A nanobody against a bacterial acylphosphatase

The target was an acylphosphatase from Gammaproteobacteria, a small enzyme of a family that hydrolyses acyl phosphates. Its site consisted of one face of a helix, the following loop and a neighbouring strand. The binder was a 122-residue nanobody, numbered here sequentially along its chain. All structures and binding effects were computed, and none was measured.

Target sequence: MESSQYIFVVSGVVQCVGFRYHTSRQAQAMGLSGYAKNLNDGRVEVLAVGESQQIEKLHAWLNIGPSSAIVDNVDMHQVKDSERQDVRVGTFKIL

Starting nanobody: EVQLQASGGGFVQPGGSLRLSCAASGATSDSFFMGWFRQAPGKEREFVSAIINSGGTTHYYADSVKGRFTISRDNSKNTVYLQMNSLRAEDTATYYCAWVGLGGNYSSRAYWGQGTQVTVSS

Modelled complex:
């Protein structure tokens, strides 16, 4: 079964509000690998690797976030085969 | 733009039933998440139920409502329903519907309806 790889960029009040932590918990529960990374401009970048249906569940959740966050929008990009990152299966890092 | 109108709340005794409706206007073809959240005074918002379209339609429920609540959608009316049976006092809350749509340039955002109050009391 072939994995998909997506990058999401989350805009809003999403740093220093537990967003990356809650994202990692959601992703792990969905069996997804990747990371949630704070960007210098205040956004959060999320790499999700795994089964496409589970990535879509995470995508929806990223638009909601924990109660402490305010999510304005989520930009989505499917990672092309030539640009895929090697990610250790079963890991979801907070960066 | 999507506008959501939630309705169907009310006052009911424990064990009773209510059916909530969330009617959408504006855009619906790009929605991939349609769902319900609830918030009681002084508590955090919590997930209740959702329909997710991801190559197929999947229905999700919070553990606290599984077996009692059923989510459904009427595509012809752009409306999502939450049938709530066997209601308990802890189900008392303001219920909000949310739709997540994919816009142009592969950007997504959530749209929220105004809340509808559900009160379960003797």
């Amino acid at each position: 079964m072939e994995s998909s790889q997506y990058i999401f960029v989350v805009s809003g009040v999403v740093q220093c509000v537990g967003f990356r932590y809650h994202t990692s918990r959601q992703a792990q529960a969905m069996g997804l690998s990747g990371y949630a990374k704070n960007l210098n401009d205040g956004r959060v970048e999320v790499l999700a690797v795994g089964e496409s249906q589970q990535i879509e569940k995470l995508h929806a959740w990223l638009n909601i976030g924990p109660s402490s966050a305010i999510v304005d929008n989520v930009d989505m990009h499917q990672v092309k085969d030539s640009e895929r990152q090697d990610v250790r299966v079963g890991t979801f890092k907070i960066l | 733009e999507v506008q959501l109108q939630a309705s169907g709340g009310g006052f009911v005794q424990p064990g009773g039933s209510l059916r909530l409706s969330c009617a959408a206007s504006g855009a619906t073809s790009d929605s991939f998440f349609m769902g319900w959240f609830r918030q009681a005074p002084g508590k955090e918002r919590e997930f209740v139920s959702a329909i997710i379209n991801s190559g197929g339609t999947t229905h999700y429920y919070a553990d606290s409502v599984k077996g009692r609540f059923t989510i459904s959608r009427d595509n012809s009316k752009n409306t999502v329903y939450l049938q709530m049976n066997s209601l308990r006092a802890e189900d008392t809350a303001t219920y909000y519907c949310a739709w997540v749509g994919l816009g142009g340039n592969y950007s997504s955002r959530a749209y929220w309806g105004q809340g509808t109050q559900v009160t379960v009391s003797s």

At the outset, the nanobody's CDR1 and CDR2 lay against the target helix, around E56, K57, H59 and A60. CDR3 reached from the helix to the target strand at N73 to M76, while framework residues covered the target's I64 and the loop beyond it. Each step applied mutations to the running best, initially this starting design.

The first step, F32Y+V100S+S107T+S108Q, was predicted to worsen binding greatly. The binder's F32 had rested on target H59 and A60, and V100 on N63. Its S107 had hydrogen-bonded to target N73 and D75, and S108 to H59, N63 and the backbone of V74. The variant could not be placed reliably. Glutamine may have been too long to replace S108, but no single mutation could be blamed.

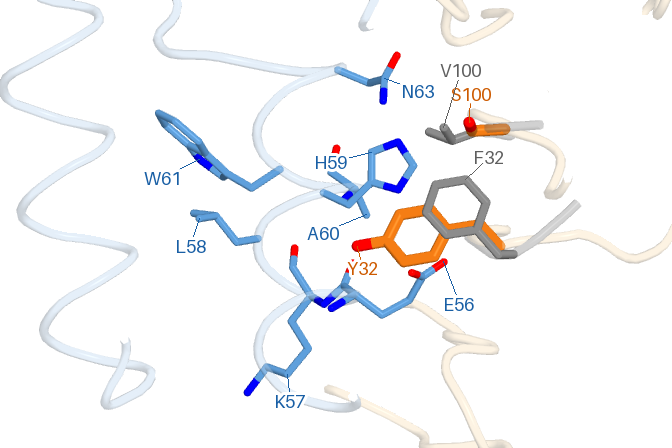
F32Y and V100S overlaid on the earlier pose near target H59, A60 and N63, with old side chains gray, new ones orange and target residues blue. The close-ups each come from a single predicted structure, whose polar contacts are dashed; some don't hold up in repeat predictions, and the text doesn't count them.

The F32Q+Y106M+S107N+A110T variant was computed to bind far less tightly than the running best, and its position on the target was uncertain. It gave up the aromatic rings that had met target H59 and A60 (F32) and M76 (Y106). It also enlarged the hydrogen-bonding S107 and A110, which had grazed target N63 and I64. These effects could not be separated.

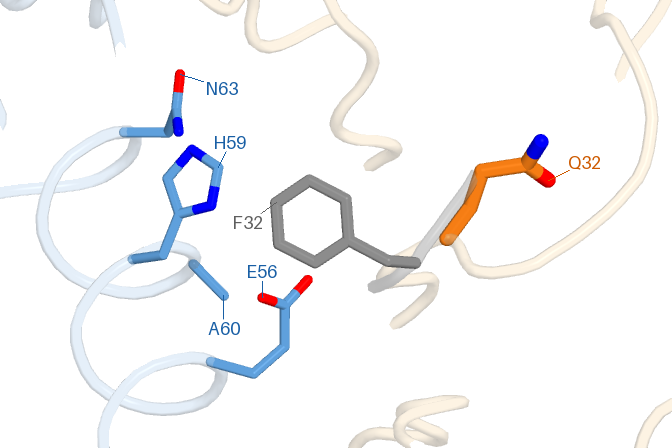
F32Q overlaid on the earlier pose near target E56, H59, A60 and N63.

G56R gave, by the model's reckoning, a much weaker binder. This CDR2 glycine had made no lasting contact with the target, so the contacts did not explain why the variant lacked a dependable binding mode.

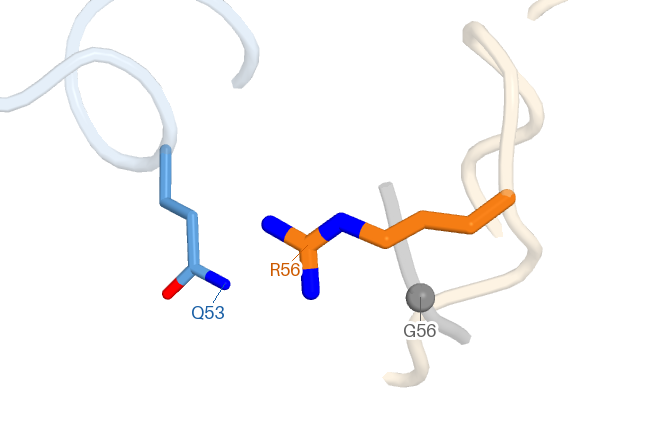
G56R with target Q53.

With Y106R present, the binder's hold was expected to stay about the same. Like the tyrosine, the arginine lay against target M76 and formed a backbone-to-backbone hydrogen bond with it. Such a bond needs no particular side chain, and arginine's long stem could plausibly stand in for the ring.

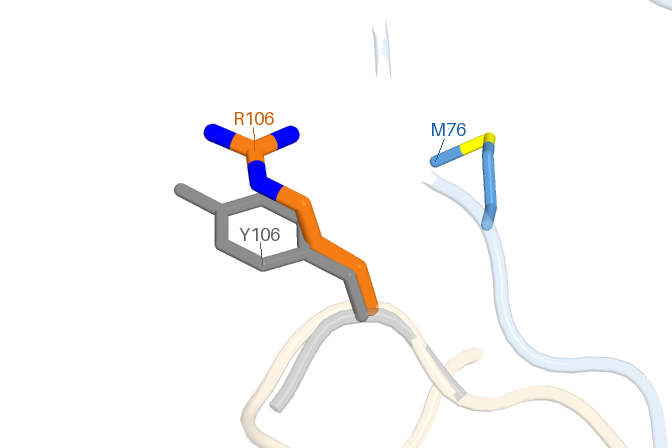
Y106R with target M76.

With V100W applied, predicted binding was sharply reduced. The CDR3 valine had sat against target N63, whereas the tryptophan variant found no convincing placement. A large, rigid indole probably could not fit between the loop and the helix.

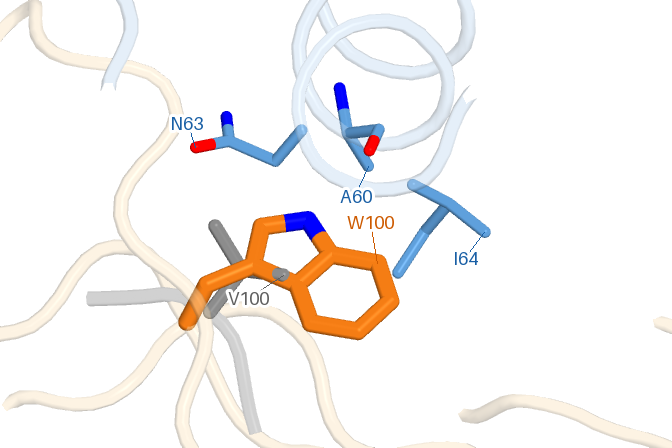
V100W overlaid on the earlier pose near target A60, N63 and I64.

The next step, N53S+N105G+Y106R+S107M, improved predicted binding, and the variant became the running best. Binder positions 53 and 105 had no persistent target contact before or after. R106 kept the contacts with target M76 and now also lay against D75, forming a salt bridge. M107 replaced the serine's hydrogen bonds to target N73 and D75 with packing on the same residues. Methionine is flexible enough to spread along an exposed strand, which may have helped. Y106R alone had been neutral, so the gain apparently needed at least one of the other mutations.

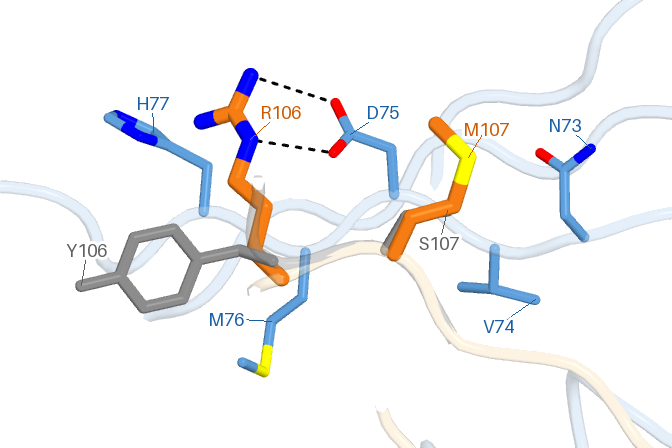
Y106R and S107M along target N73 to H77.

The F32H variant was modelled as binding far less tightly than the new running best. The CDR1 phenylalanine had covered target E56, H59 and A60, and with histidine no trustworthy complex emerged. This isolated mutation suggested that the helix face favored a hydrophobic ring over a smaller, polar one.

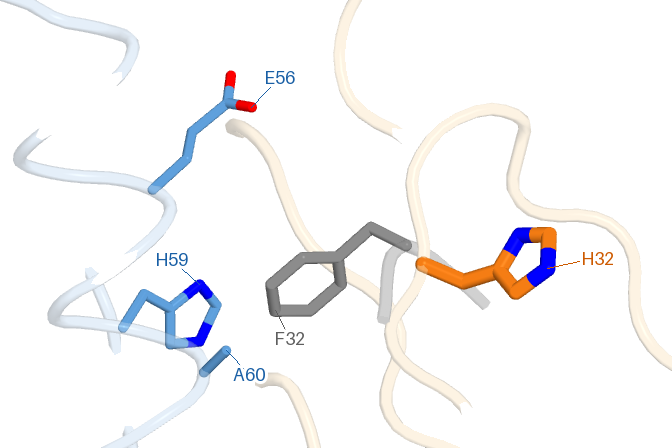
F32H with target E56, H59 and A60.

G56R, tried again on this background, was by the model's reckoning as good a binder as the running best and was not kept. Neither glycine nor arginine engaged the target steadily, although the binder's R106 stopped packing on target D75. The contrast with the earlier attempt showed that a predicted effect could depend on the rest of the binder.

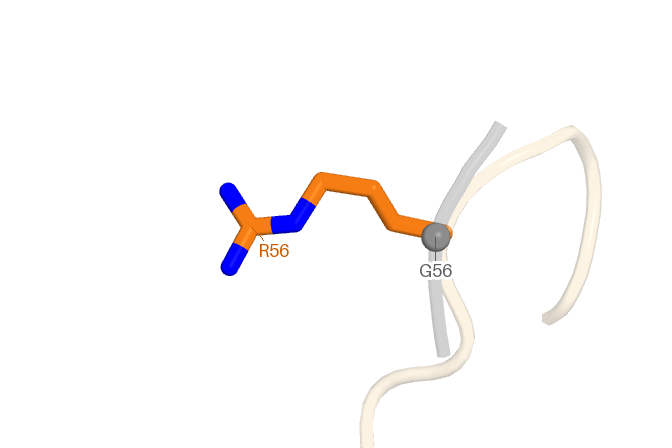
G56R, with no target residue near enough to be drawn.

With F32D+F33L+S53D+R106K present, the hold was expected to loosen greatly, and no reliable arrangement was found. Both CDR1 rings were gone, including F33 from target A60. Lysine kept the charge that had paired with target D75, and S53 had had no regular contact to lose. Aspartate at binder position 32, near the target's acidic E56, was a plausible but unisolated cause.

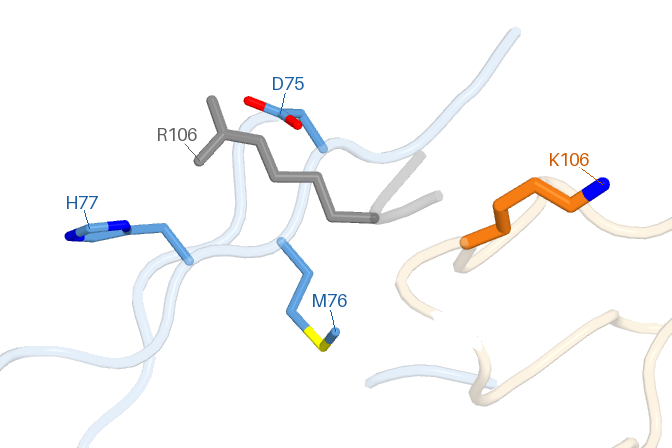
R106K overlaid on the earlier pose near target D75, M76 and H77.

With S53D applied alone, predicted binding was maintained, and the running best stayed. The aspartate only brushed target E56, where the serine had made no consistent contact. This CDR2 position seemed peripheral enough to tolerate a like charge, so it was unlikely to explain the preceding loss by itself.

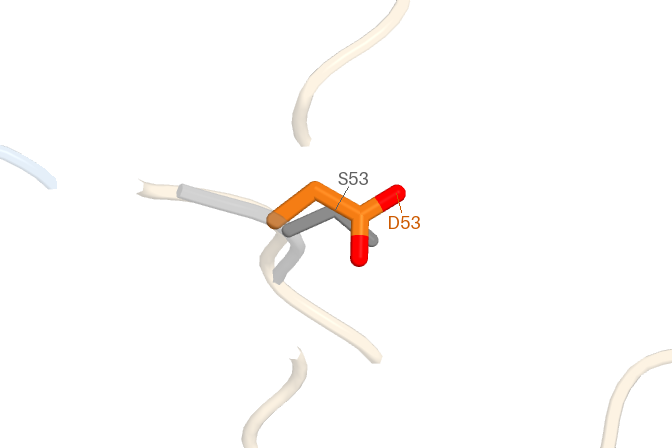
S53D, with no target residue within drawing range.

Binding with I52V+R106Y+M107S+R109E was predicted to worsen, and the nanobody moved to a different pose. Its I52 had lain on target E56 and K57, R106 and M107 along the strand, and R109 had bonded through its backbone to N63. Now V52 grazed target G12 and V13, the Y106 backbone bonded to N40, and S107 and E109 lightly met N40 and C16, respectively. Reversing the charge at 109 may have disfavored the original, partly acidic site, but the mutations were not separated.

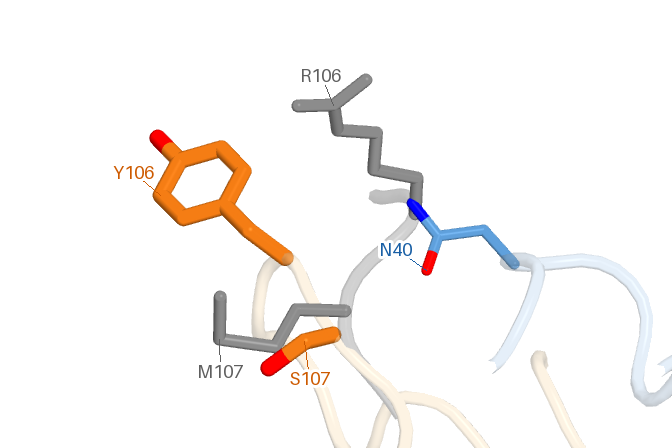
R106Y and M107S near target N40, with the old binder overlaid on the new pose.

The F33Y+S53N+L102I+A110T variant was computed to bind much less tightly than the running best, with no well-defined pose. The binder's F33 had rested on target A60 and A110 on N63, while L102 had skimmed H59 and position 53 had stood clear. An added hydroxyl at 33 or branching at 110 might have crowded the helix, though neither was tested alone.

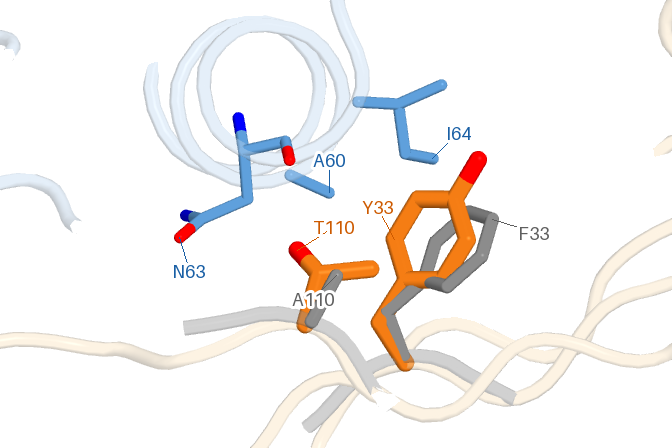
F33Y and A110T overlaid on the earlier pose near target A60, N63 and I64.

R109Y produced, by the model's reckoning, a far weaker binder. The tyrosine kept the backbone hydrogen bond to target N63 and lay against N73, while the binder's R106 lost its packing on D75. These small shifts did not account for so large a drop. Removing a positive charge near the target's D72 and D75 was one possible reason.

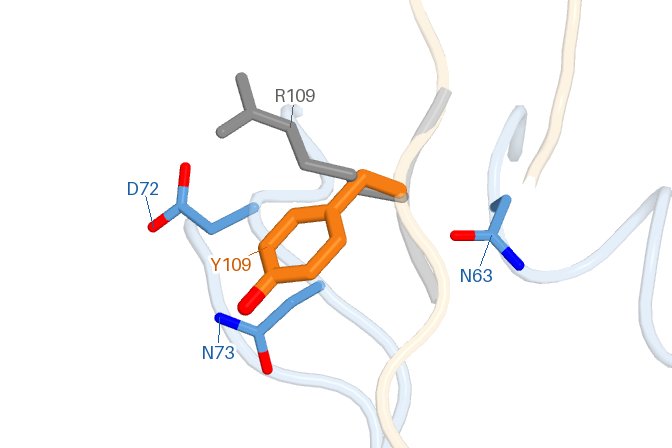
R109Y with target N63, D72 and N73.

With L102F present, the hold was expected to tighten greatly, and this variant became the running best. The CDR3 leucine had just reached target H59, and the phenylalanine lightly touched both H59 and M76. Meanwhile the binder's R106 lost its packing on target D75 and its backbone bond to M76. The broader ring may have filled space between helix and strand, as histidine and methionine are both good partners for aromatics, but the contacts alone did not explain the size of the gain.

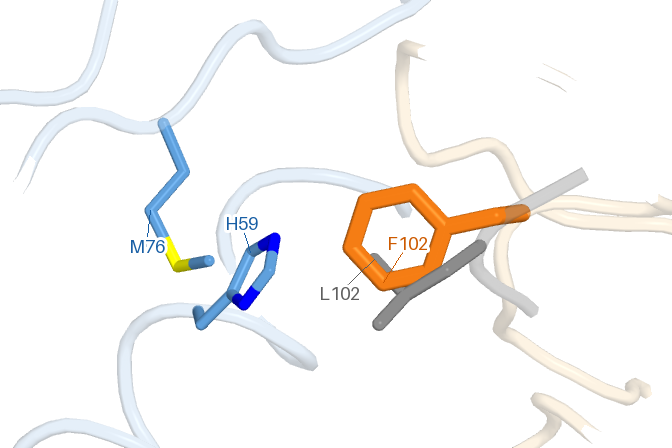
L102F with target H59 and M76.

With S54V applied, predicted binding was reduced. The CDR2 serine had packed on target E56 and hydrogen-bonded to it through both side chain and backbone, whereas valine kept only the packing. The binder's F102 and R106 gained contact with target M76, yet this did not compensate. The carboxylate appeared to need a hydrogen-bond donor beside it.

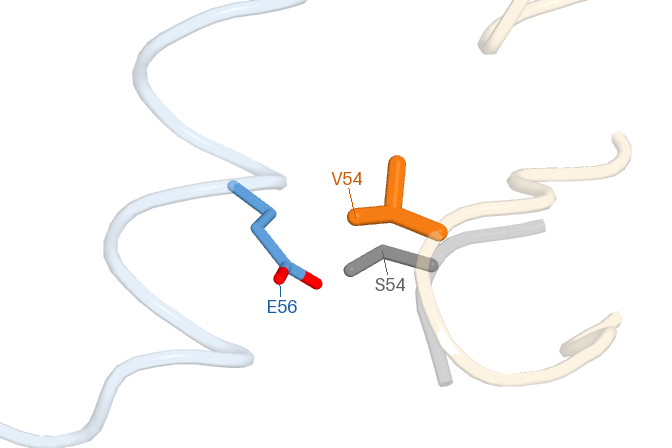
S54V with target E56.

Binding with I52N was predicted to worsen severely, and the complex could no longer be modelled with confidence. The binder's isoleucine had lain against target E56 and K57. Although these residues end in charges, their stems are hydrocarbon, and a polar amide probably covered them poorly.

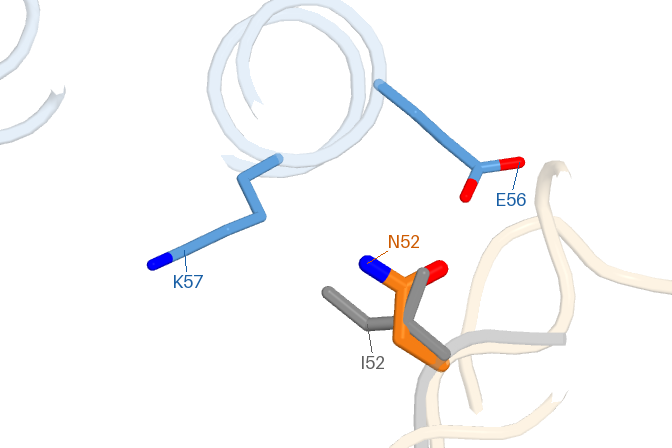
I52N overlaid on the earlier pose near target E56 and K57.

The best design overall carried N53S+L102F+N105G+Y106R+S107M. It was predicted to bind far better than the starting nanobody, with a confidently modelled interface.

Final nanobody: EVQLQASGGGFVQPGGSLRLSCAASGATSDSFFMGWFRQAPGKEREFVSAIISSGGTTHYYADSVKGRFTISRDNSKNTVYLQMNSLRAEDTATYYCAWVGFGGGRMSRAYWGQGTQVTVSS

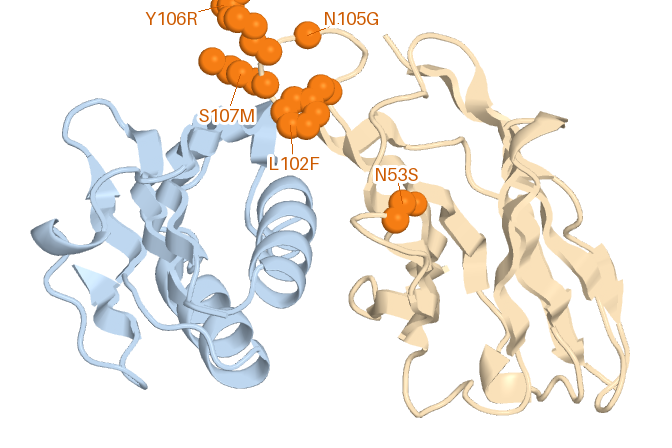
The final complex, with the target pale blue, the binder pale orange and the side chains that differ from the start as orange spheres.

For this target, the predictions favored hydrophobic cover on the helix: the binder's F32 over target E56, H59 and A60, I52 over E56 and K57, and a compact V100 against N63. Beside target E56 they favored a small hydrogen-bond donor, the binder's S54. In CDR3 they favored phenylalanine at 102, the clearest single gain, and arginine over tyrosine at 109. M107 along target N73 to D75 was supported only as part of a group, and R106 made no steady contact in the final complex.

The binder's S108, bonded to target H59, N63 and V74, and F33, on A60, also carried the interface but were never changed alone. The framework contacts, including F37 and W112 on target I64 and Y60 on K57, went untested. The predictions argued against polar replacements at binder positions 32 and 52, great bulk at 100, and losing the hydroxyl at 54.